Nanobody variants against a Bacteroidota transcriptional regulator

The nanobody covered a mostly helical surface of its target, a transcriptional regulator from Bacteroidota, possibly a single domain of it. Two helices presented leucine and isoleucine side chains bordered by lysines and amides, and the site extended onto neighbouring loops. All structures and binding changes described here came from computation, and none was observed in an experiment.

Target sequence: MKAVFIIFNQAITNKVEKALELAQIKGFSKWNEMVGAGSNEGEPHLGTHVWPSLNSGIFTVLEDEKVKTLLNLIEQINNIAEAQGIHAFVWNIETMV

Starting nanobody: QVQLVESGGGLVQPGGSLRLSCAASGFTYPIVAFGWYRQAPGKQRELVARFVLYELRNYADSVKGRFTISGDNAKNTVYLQMNSLKPEDTAVYYCNAETFTRDGGFGDEDYWGQGTQVTVSS

The two are predicted to dock like this:
Amino acid sequence: MKAVFIIFNQAITNKVEKALELAQIKGFSKWNEMVGAGSNEGEPHLGTHVWPSLNSGIFTVLEDEKVKTLLNLIEQINNIAEAQGIHAFVWNIETMV
Amino acid sequence: QVQLVESGGGLVQPGGSLRLSCAASGFTYPIVAFGWYRQAPGKQRELVARFVLYELRNYADSVKGRFTISGDNAKNTVYLQMNSLKPEDTAVYYCNAETFTRDGGFGDEDYWGQGTQVTVSS
């Protein structure tokens, strides 16, 4: 089992949720209205008058066979929506209940 | 310009087999998923099989073990092999393709073929 965390601009939520659907992922937790700033040249996402963009985050646990498909779908979104910023992080789950 | 062309439908007896094909052309963005859907008279269109990135296959419970989705990435073509056909498989079968686009709205672009009739009857 793997844990996957995806952080992305709220504006592309439907694309990310579609990727979850296509990868047959039924269970996830979502955070909205997340603030953040990257170390790159992209604009910060602070939810302010000057920088109104916000991020969302999705956490899910899935079988190893679905991880590759999900990451490939995220890569397809990233290639199209480059300026929106999307990152996925994957790690092993040592124990879960 | 964008086209999905289905073929392979027809009349078959219970227990028979058919192979549906769907050829895609004219797409400017990569196709991320192909799907086969069906609609029987008086019923909602339902997912039969989906093939994501030519990697992940998904089937409706009612067709598992009888139907197989496959594809040829080089030809942008997807197939549905239907074995052990039953009268309840009678429907119009539609090919669907999904893409992510730069300018698409949320939910992005999906495209549908014209449909091909499958009739399972003695």

Residues are numbered sequentially along each chain, without an antibody numbering scheme. Each variant was built on the best design up to that point, called the reference, and compared with it. Replacements always refer to the binder.

F100I/G107H seemed not to matter for predicted binding. In CDR3, F100 had lain against target K15, K18, Q76 and I77. The smaller isoleucine kept Q76 and I77 and reached I80 but left the lysines, while binder F106 picked up K18. H107 found no stable partner, and binder A33 and R50 lost target L22. The starting design remained the reference.

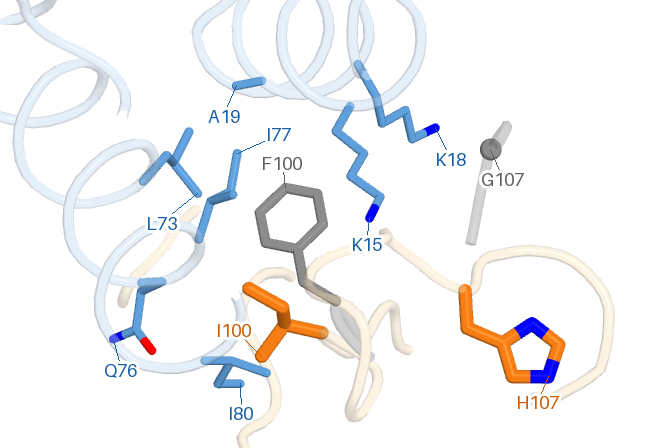
F100I/G107H near target K15, K18, Q76, I77 and I80, with old side chains in gray, new ones in orange and target residues in blue. Dashes in these pictures mark polar contacts in a single prediction; the text goes by what most predictions agree on, which may be fewer bonds.

The predicted affinity of the R102H/F106L variant came out even with the reference. Binder position 102 only grazed target I80 with either side chain. Leucine at 106 kept the phenylalanine's contact with target N14 and gave up A11, suggesting that the ring contributed little. Neither replacement was kept.

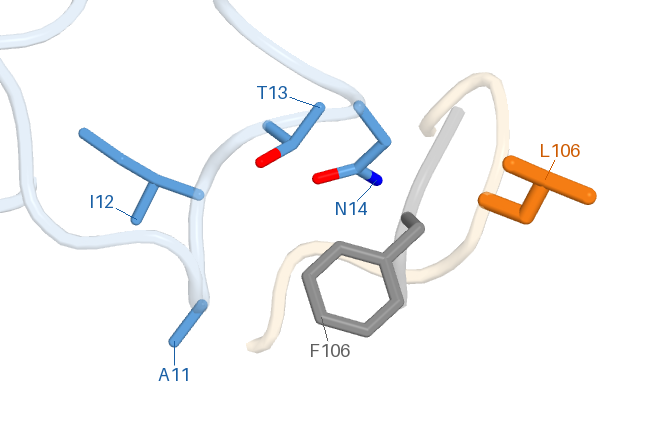
F106L beside target A11, I12, T13 and N14.

Probably, E55L left the binder holding the target just as tightly in the model. The CDR2 glutamate had hydrogen-bonded to target T69 and N72, whereas leucine rested against K68. A nonpolar contact along the lysine may have made up for hydrogen bonds that had to compete with water. The reference was unchanged.

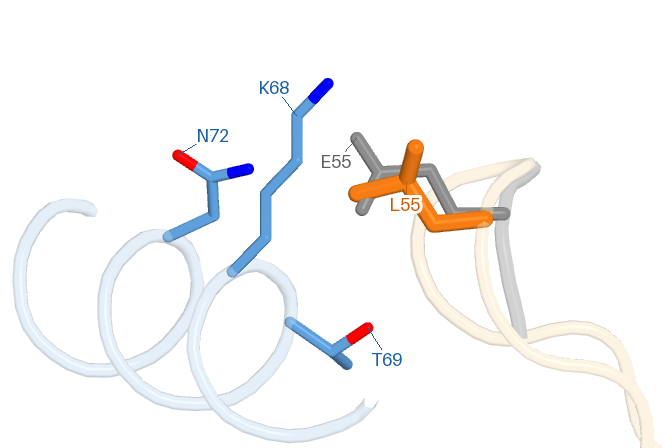
E55L with target K68, T69 and N72.

For F106Y/G107S, the computed verdict was neutral. Y106 made a backbone hydrogen bond to target N14 in place of the phenylalanine's packing on A11 and N14, and S107 brushed K15 where glycine had brushed N14. This stretch of the starting CDR3 appeared tolerant, and the variant was set aside.

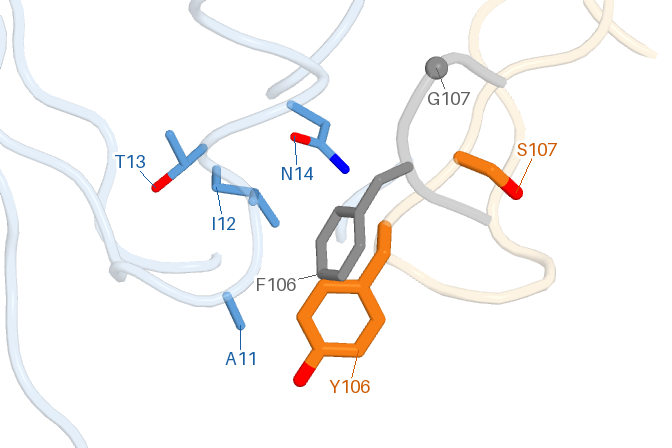
F106Y/G107S beside target A11, I12, T13 and N14.

The R50G/V52A variant was predicted to be a far weaker binder than the reference. In CDR2, R50 had formed a salt bridge with target E21 and leaned on L22, and V52 had sat against L22, T69 and L73. The variant could not be placed reliably on the target. Shortening both side chains plausibly uncovered the leucine patch, though their separate shares were unknown.

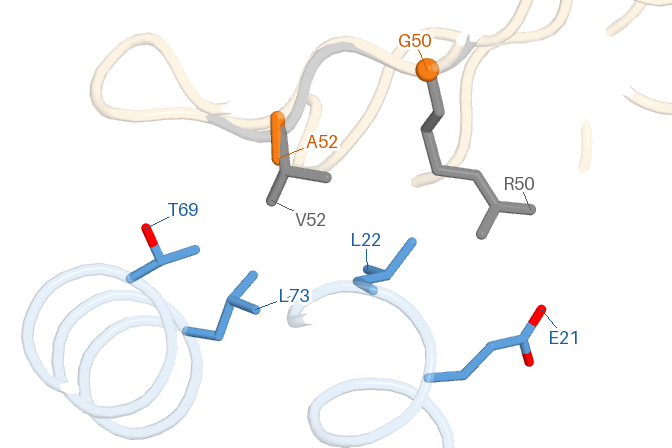
R50G/V52A laid onto the reference pose, with target E21, L22, T69 and L73.

V32S/V52I/F106L performed far worse than the reference in the prediction. No trustworthy binding arrangement emerged. V32, in CDR1, had packed against target L73 and Q76, so serine put a small polar group beside a hydrophobic surface, while isoleucine may have crowded the space that V52 filled. F106L had been tolerated earlier, making the other two the likelier causes.

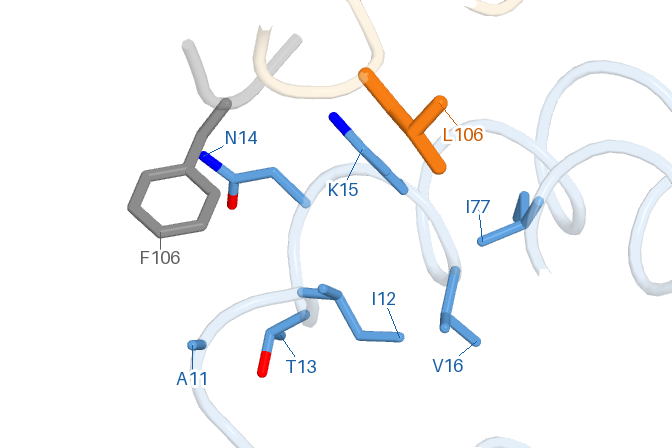
F106L laid onto the reference pose, with target residues including A11, I12, N14 and K15.

L53F seemed to hurt predicted binding. The CDR2 leucine had packed against target N72 and L73, and phenylalanine kept N72 but traded L73 for Q76. Binder A33 also lost target L22, and binder R57 lost its backbone hydrogen bond to Q24. The ring apparently fitted this helix less well than the branched chain, and L53 stayed.

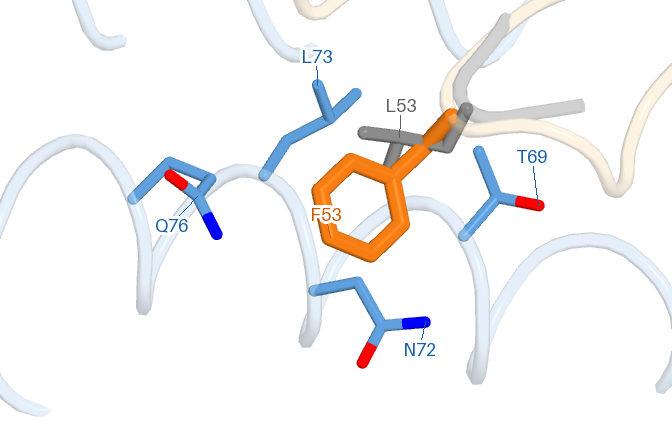
L53F against target T69, N72, L73 and Q76.

The computed affinity of the R102D/G104L/F106T/D110E variant came out ahead. All of these replacements lay in CDR3. L104 packed on target I12, a hydrophobic contact that glycine had not offered, and T106 exchanged the old ring packing for a backbone hydrogen bond to N14. The longer E110 reached target K18 for a salt bridge, and binder D103 gained a backbone hydrogen bond to K15. D102, like the arginine, hardly met I80. No single replacement could be credited, and the whole variant became the reference.

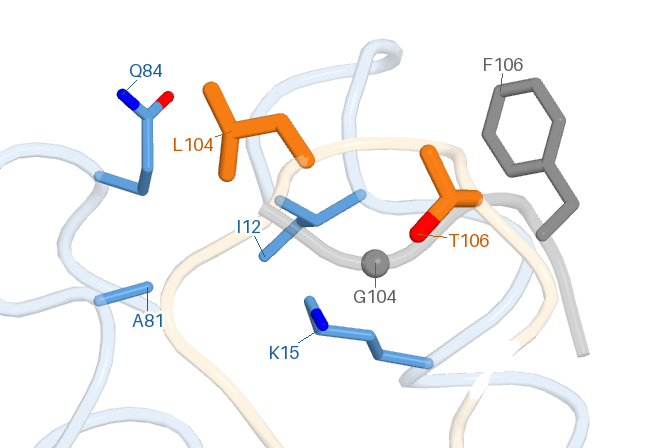
G104L/F106T with target I12, K15, A81 and Q84, the old binder laid onto the new pose.

Probably, F34M/E55L left the binder gripping the target more tightly in the model. L55 lay against target K68 and N72, replacing the glutamate's hydrogen bonds, while CDR1 position 34 had no lasting target contact before or after. In CDR3, new backbone hydrogen bonds joined G105 to target N14 and T106 to K15. Since E55L alone had been neutral in the starting design, an indirect effect of M34 or the altered CDR3 may have mattered. Both replacements were carried forward.

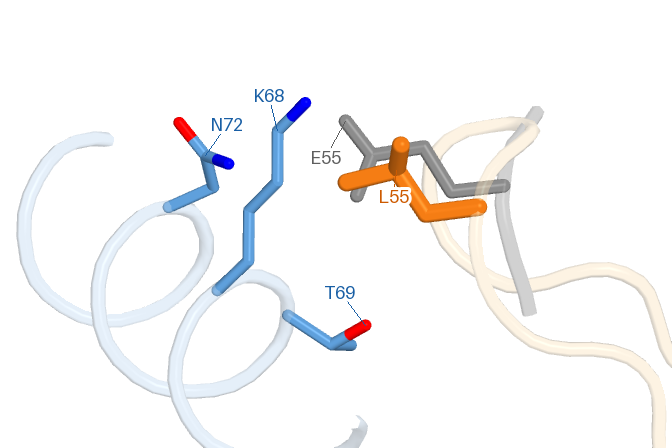
E55L with target K68, T69 and N72.

For R50Y/T101S, the computed verdict was a large loss. Tyrosine scarcely reached target L22, on which the arginine had rested. S101 kept the backbone hydrogen bond to K15, but CDR3 shifted around it: F100 moved from target K15 toward L73 and Q76, L104 left I12, and G105 lost its bond to N14. Either the poorer cover of L22 or the loss of threonine's branching, which restrains a backbone, could have been responsible.

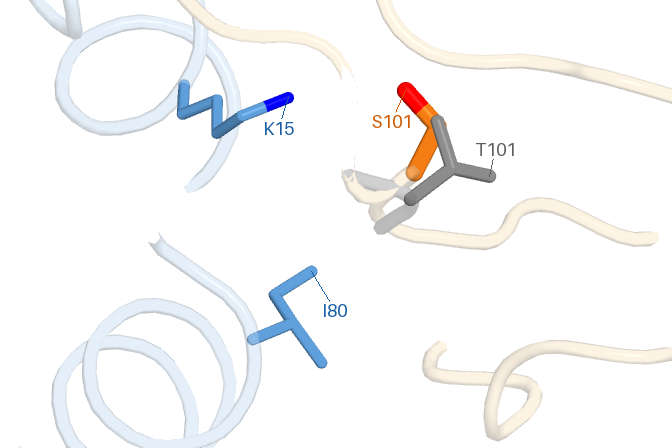
T101S with target K15 and I80.

The L53F/L56A/D108R variant was predicted to be a much weaker binder than the reference. Its position on the target was uncertain. Besides repeating the unfavorable L53F, it cut back CDR2 L56, which had covered target A23, Q24 and T69. It also put a positive charge where CDR3 D108 had by then paired with target K18. Each could have contributed.

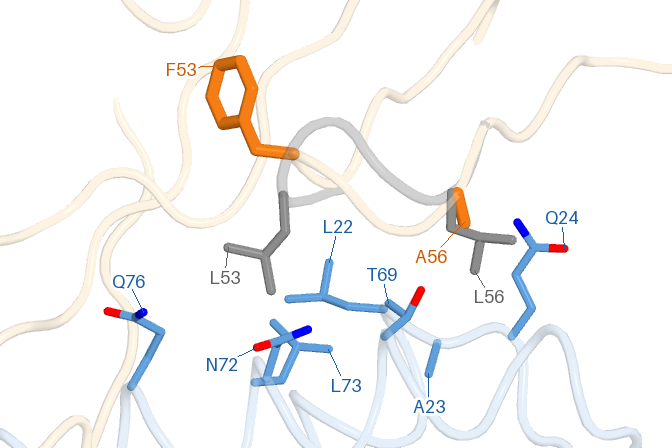
L56A/L53F laid onto the reference pose, with target residues including A23, Q24, T69, N72 and L73.

G107Y performed worse than the reference in the prediction. The glycine backbone had hydrogen-bonded to target K15, and tyrosine made no persistent contact. Binder F100 lost K15, L104 lost I12 and G105 lost N14, although E110 regained a salt bridge with K18 that had lapsed. Position 107 had accepted histidine and serine in the starting loop, so the remodelled loop may have come to depend on glycine's flexibility.

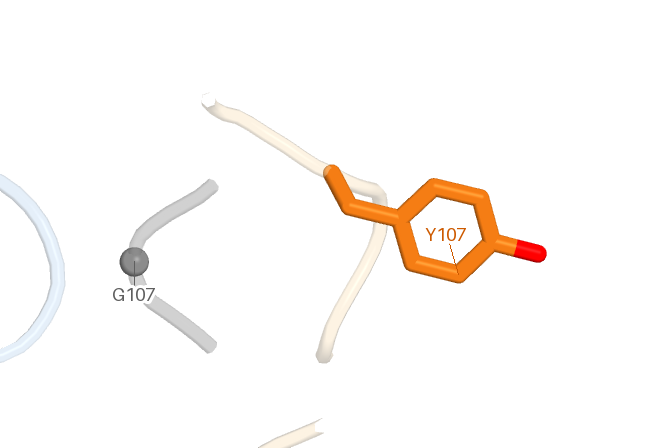
G107Y, with the old binder laid onto the new pose and no target residue close enough to be drawn.

G107L seemed to hurt predicted binding badly. Leucine only skimmed target N14, and the backbone hydrogen bonds from binder 106 and 107 to K15 and from G105 to N14 disappeared, as did F100's contact with K15. With aromatic and aliphatic side chains both disturbing their neighbours, loop shape was the likely problem. G107 stayed.

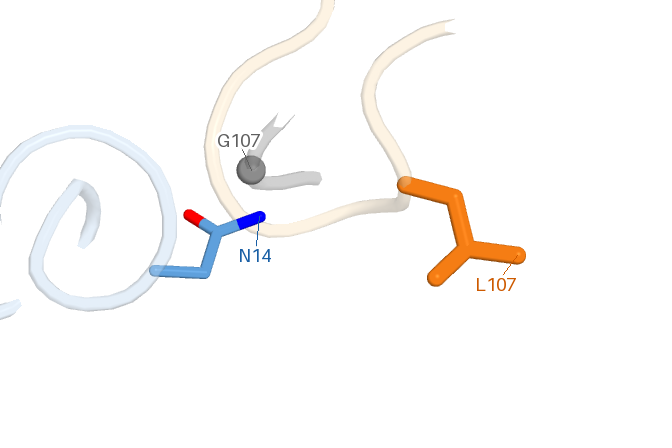
G107L near target N14, with the old binder laid onto the new pose.

The predicted affinity of the L55S/T101I/L104G/G107V variant came out far behind. Serine gave up the packing on target K68 and N72, and glycine at 104 gave up I12, A81 and Q84. I101 kept its backbone hydrogen bond to K15, but those from binder 103, 105, 106 and 107 to N14 or K15 were lost. Salt bridges gained by D108 with K15 and E110 with K18 evidently did not compensate.

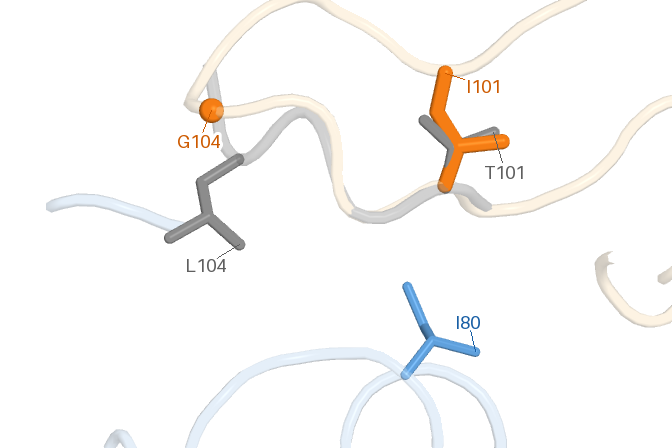
L104G/T101I with target I80, the old binder laid onto the new pose.

Probably, L53F/F100E left the binder far less tightly bound in the model. No dependable complex was obtained. F100 had lain among target K15, K18, A19 and I77, and despite the nearby lysines, glutamate would have brought a charge onto a largely nonpolar floor. L53F was unfavorable by itself, so the cost of F100E was not isolated.

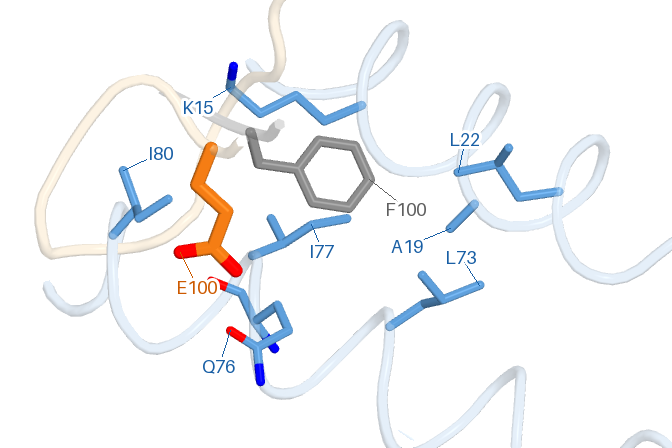
F100E laid onto the reference pose, with target residues including K15, A19, L22, L73 and I77.

For V32I/T99V/G105S, the computed verdict was a gain. I32 kept target L73 and Q76, and with its extra carbon also reached L22, spanning the two helices. CDR3 position 99 stayed clear of the target, and S105 preserved the backbone hydrogen bond to N14. G107 lost its bond to K15, suggesting that this bond was dispensable. Fuller packing at 32 was the most visible explanation, though it was not tested alone. The variant became the reference.

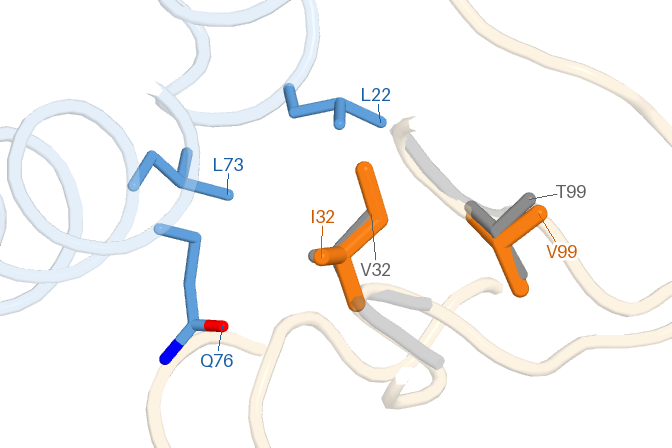
V32I/T99V with target L22, L73 and Q76.

The I32E/N58H/G107S/D108S variant was predicted to be a far weaker binder than the reference. It found no convincing position on the target. Glutamate at 32 would have placed a charge against target L22 and L73, a likely penalty. The variant also altered CDR2 N58, which had rested on Q24, replaced the glycine at 107 and removed the salt bridge to K18 from 108, so the cause remained uncertain.

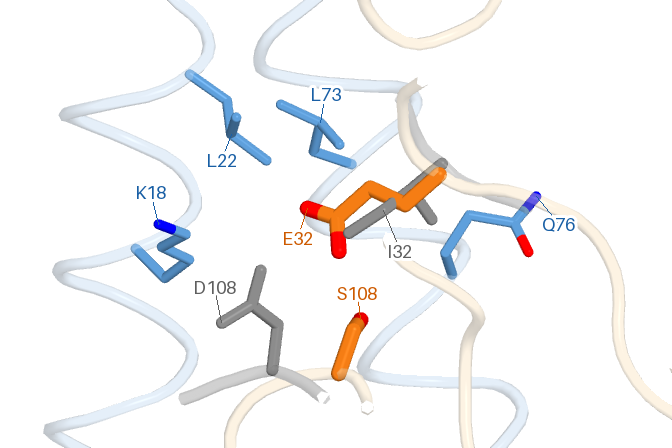
I32E/D108S laid onto the reference pose, with target K18, L22, L73 and Q76.

D108S alone performed better than the reference in the prediction. Serine still lay against target K18 without the aspartate's salt bridge, and binder F100 gained contact with L73. Binder E98 also paired with K18, so another carboxylate may have added little while costing more to strip of water. The replacement was kept.

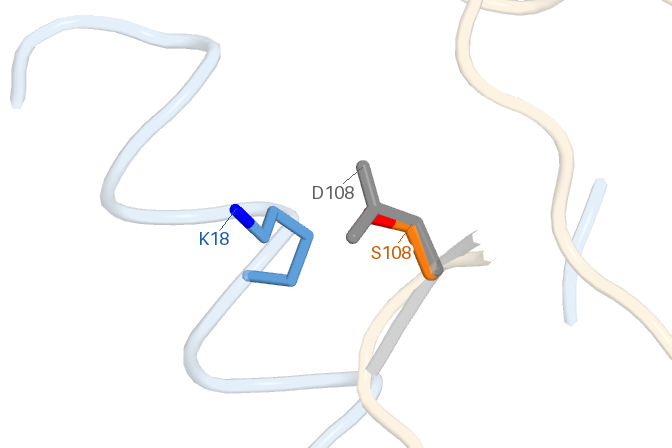
D108S beside target K18.

L55I/N58D/T106I/S108D seemed to hurt predicted binding. I55 still met target K68, D58 still met Q24, I106 kept the backbone hydrogen bond to K15, and D108 restored the salt bridge to K18. The contacts did not explain the loss, although it agreed with the preceding preference for serine at 108. The reference was retained.

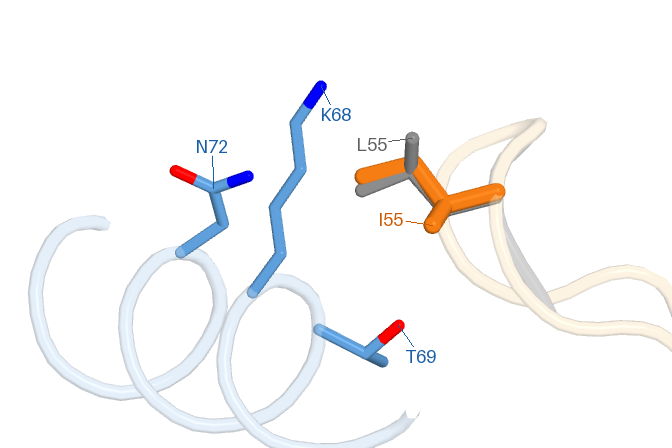
L55I with target K68, T69 and N72.

The best design overall was the reference reached with D108S, which differed from the start by V32I/F34M/E55L/T99V/R102D/G104L/G105S/F106T/D108S/D110E. It was predicted to bind far better than the starting nanobody, with a confidently modelled interface.

Final nanobody: QVQLVESGGGLVQPGGSLRLSCAASGFTYPIIAMGWYRQAPGKQRELVARFVLYLLRNYADSVKGRFTISGDNAKNTVYLQMNSLKPEDTAVYYCNAEVFTDDLSTGSEEYWGQGTQVTVSS

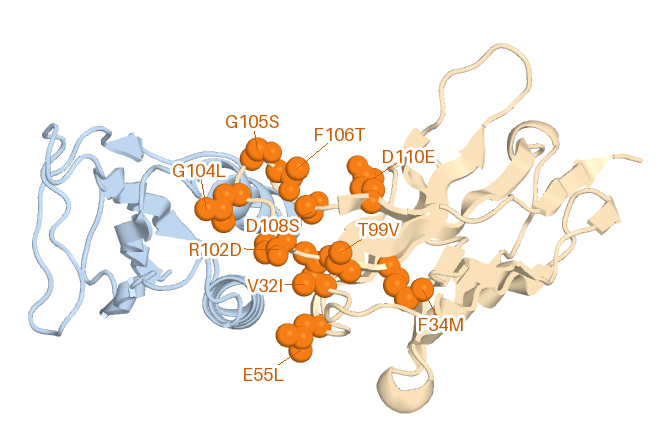
The whole final complex, with the target in pale blue, the binder in pale orange and side chains that differ from the start as orange spheres.

The predictions favored close nonpolar cover of target L22, L73 and I77, supplied by binder I32, V52, L53 and F100, with the long R50 side chain resting on L22. At the margins, they favored leucine at 56 against target A23, Q24 and T69, and at 104 against I12 and the loop around A83. Leucine at 55 suited K68 but brought no gain alone. Much of this evidence came from combined replacements.

Along target N14 and K15, the predictions favored a CDR3 shaped for backbone hydrogen bonds from binder 101, 103, 105 and 106, with glycine kept at 107. At target K18, they favored E98 accompanied by a small neutral serine at 108 over an additional aspartate. They disfavored a ring at 53 and bulk at 107 in the remodelled loop, and, less certainly, polar or charged residues at 32, a charge at 100, and shortened side chains at 50, 52, 56 or 104.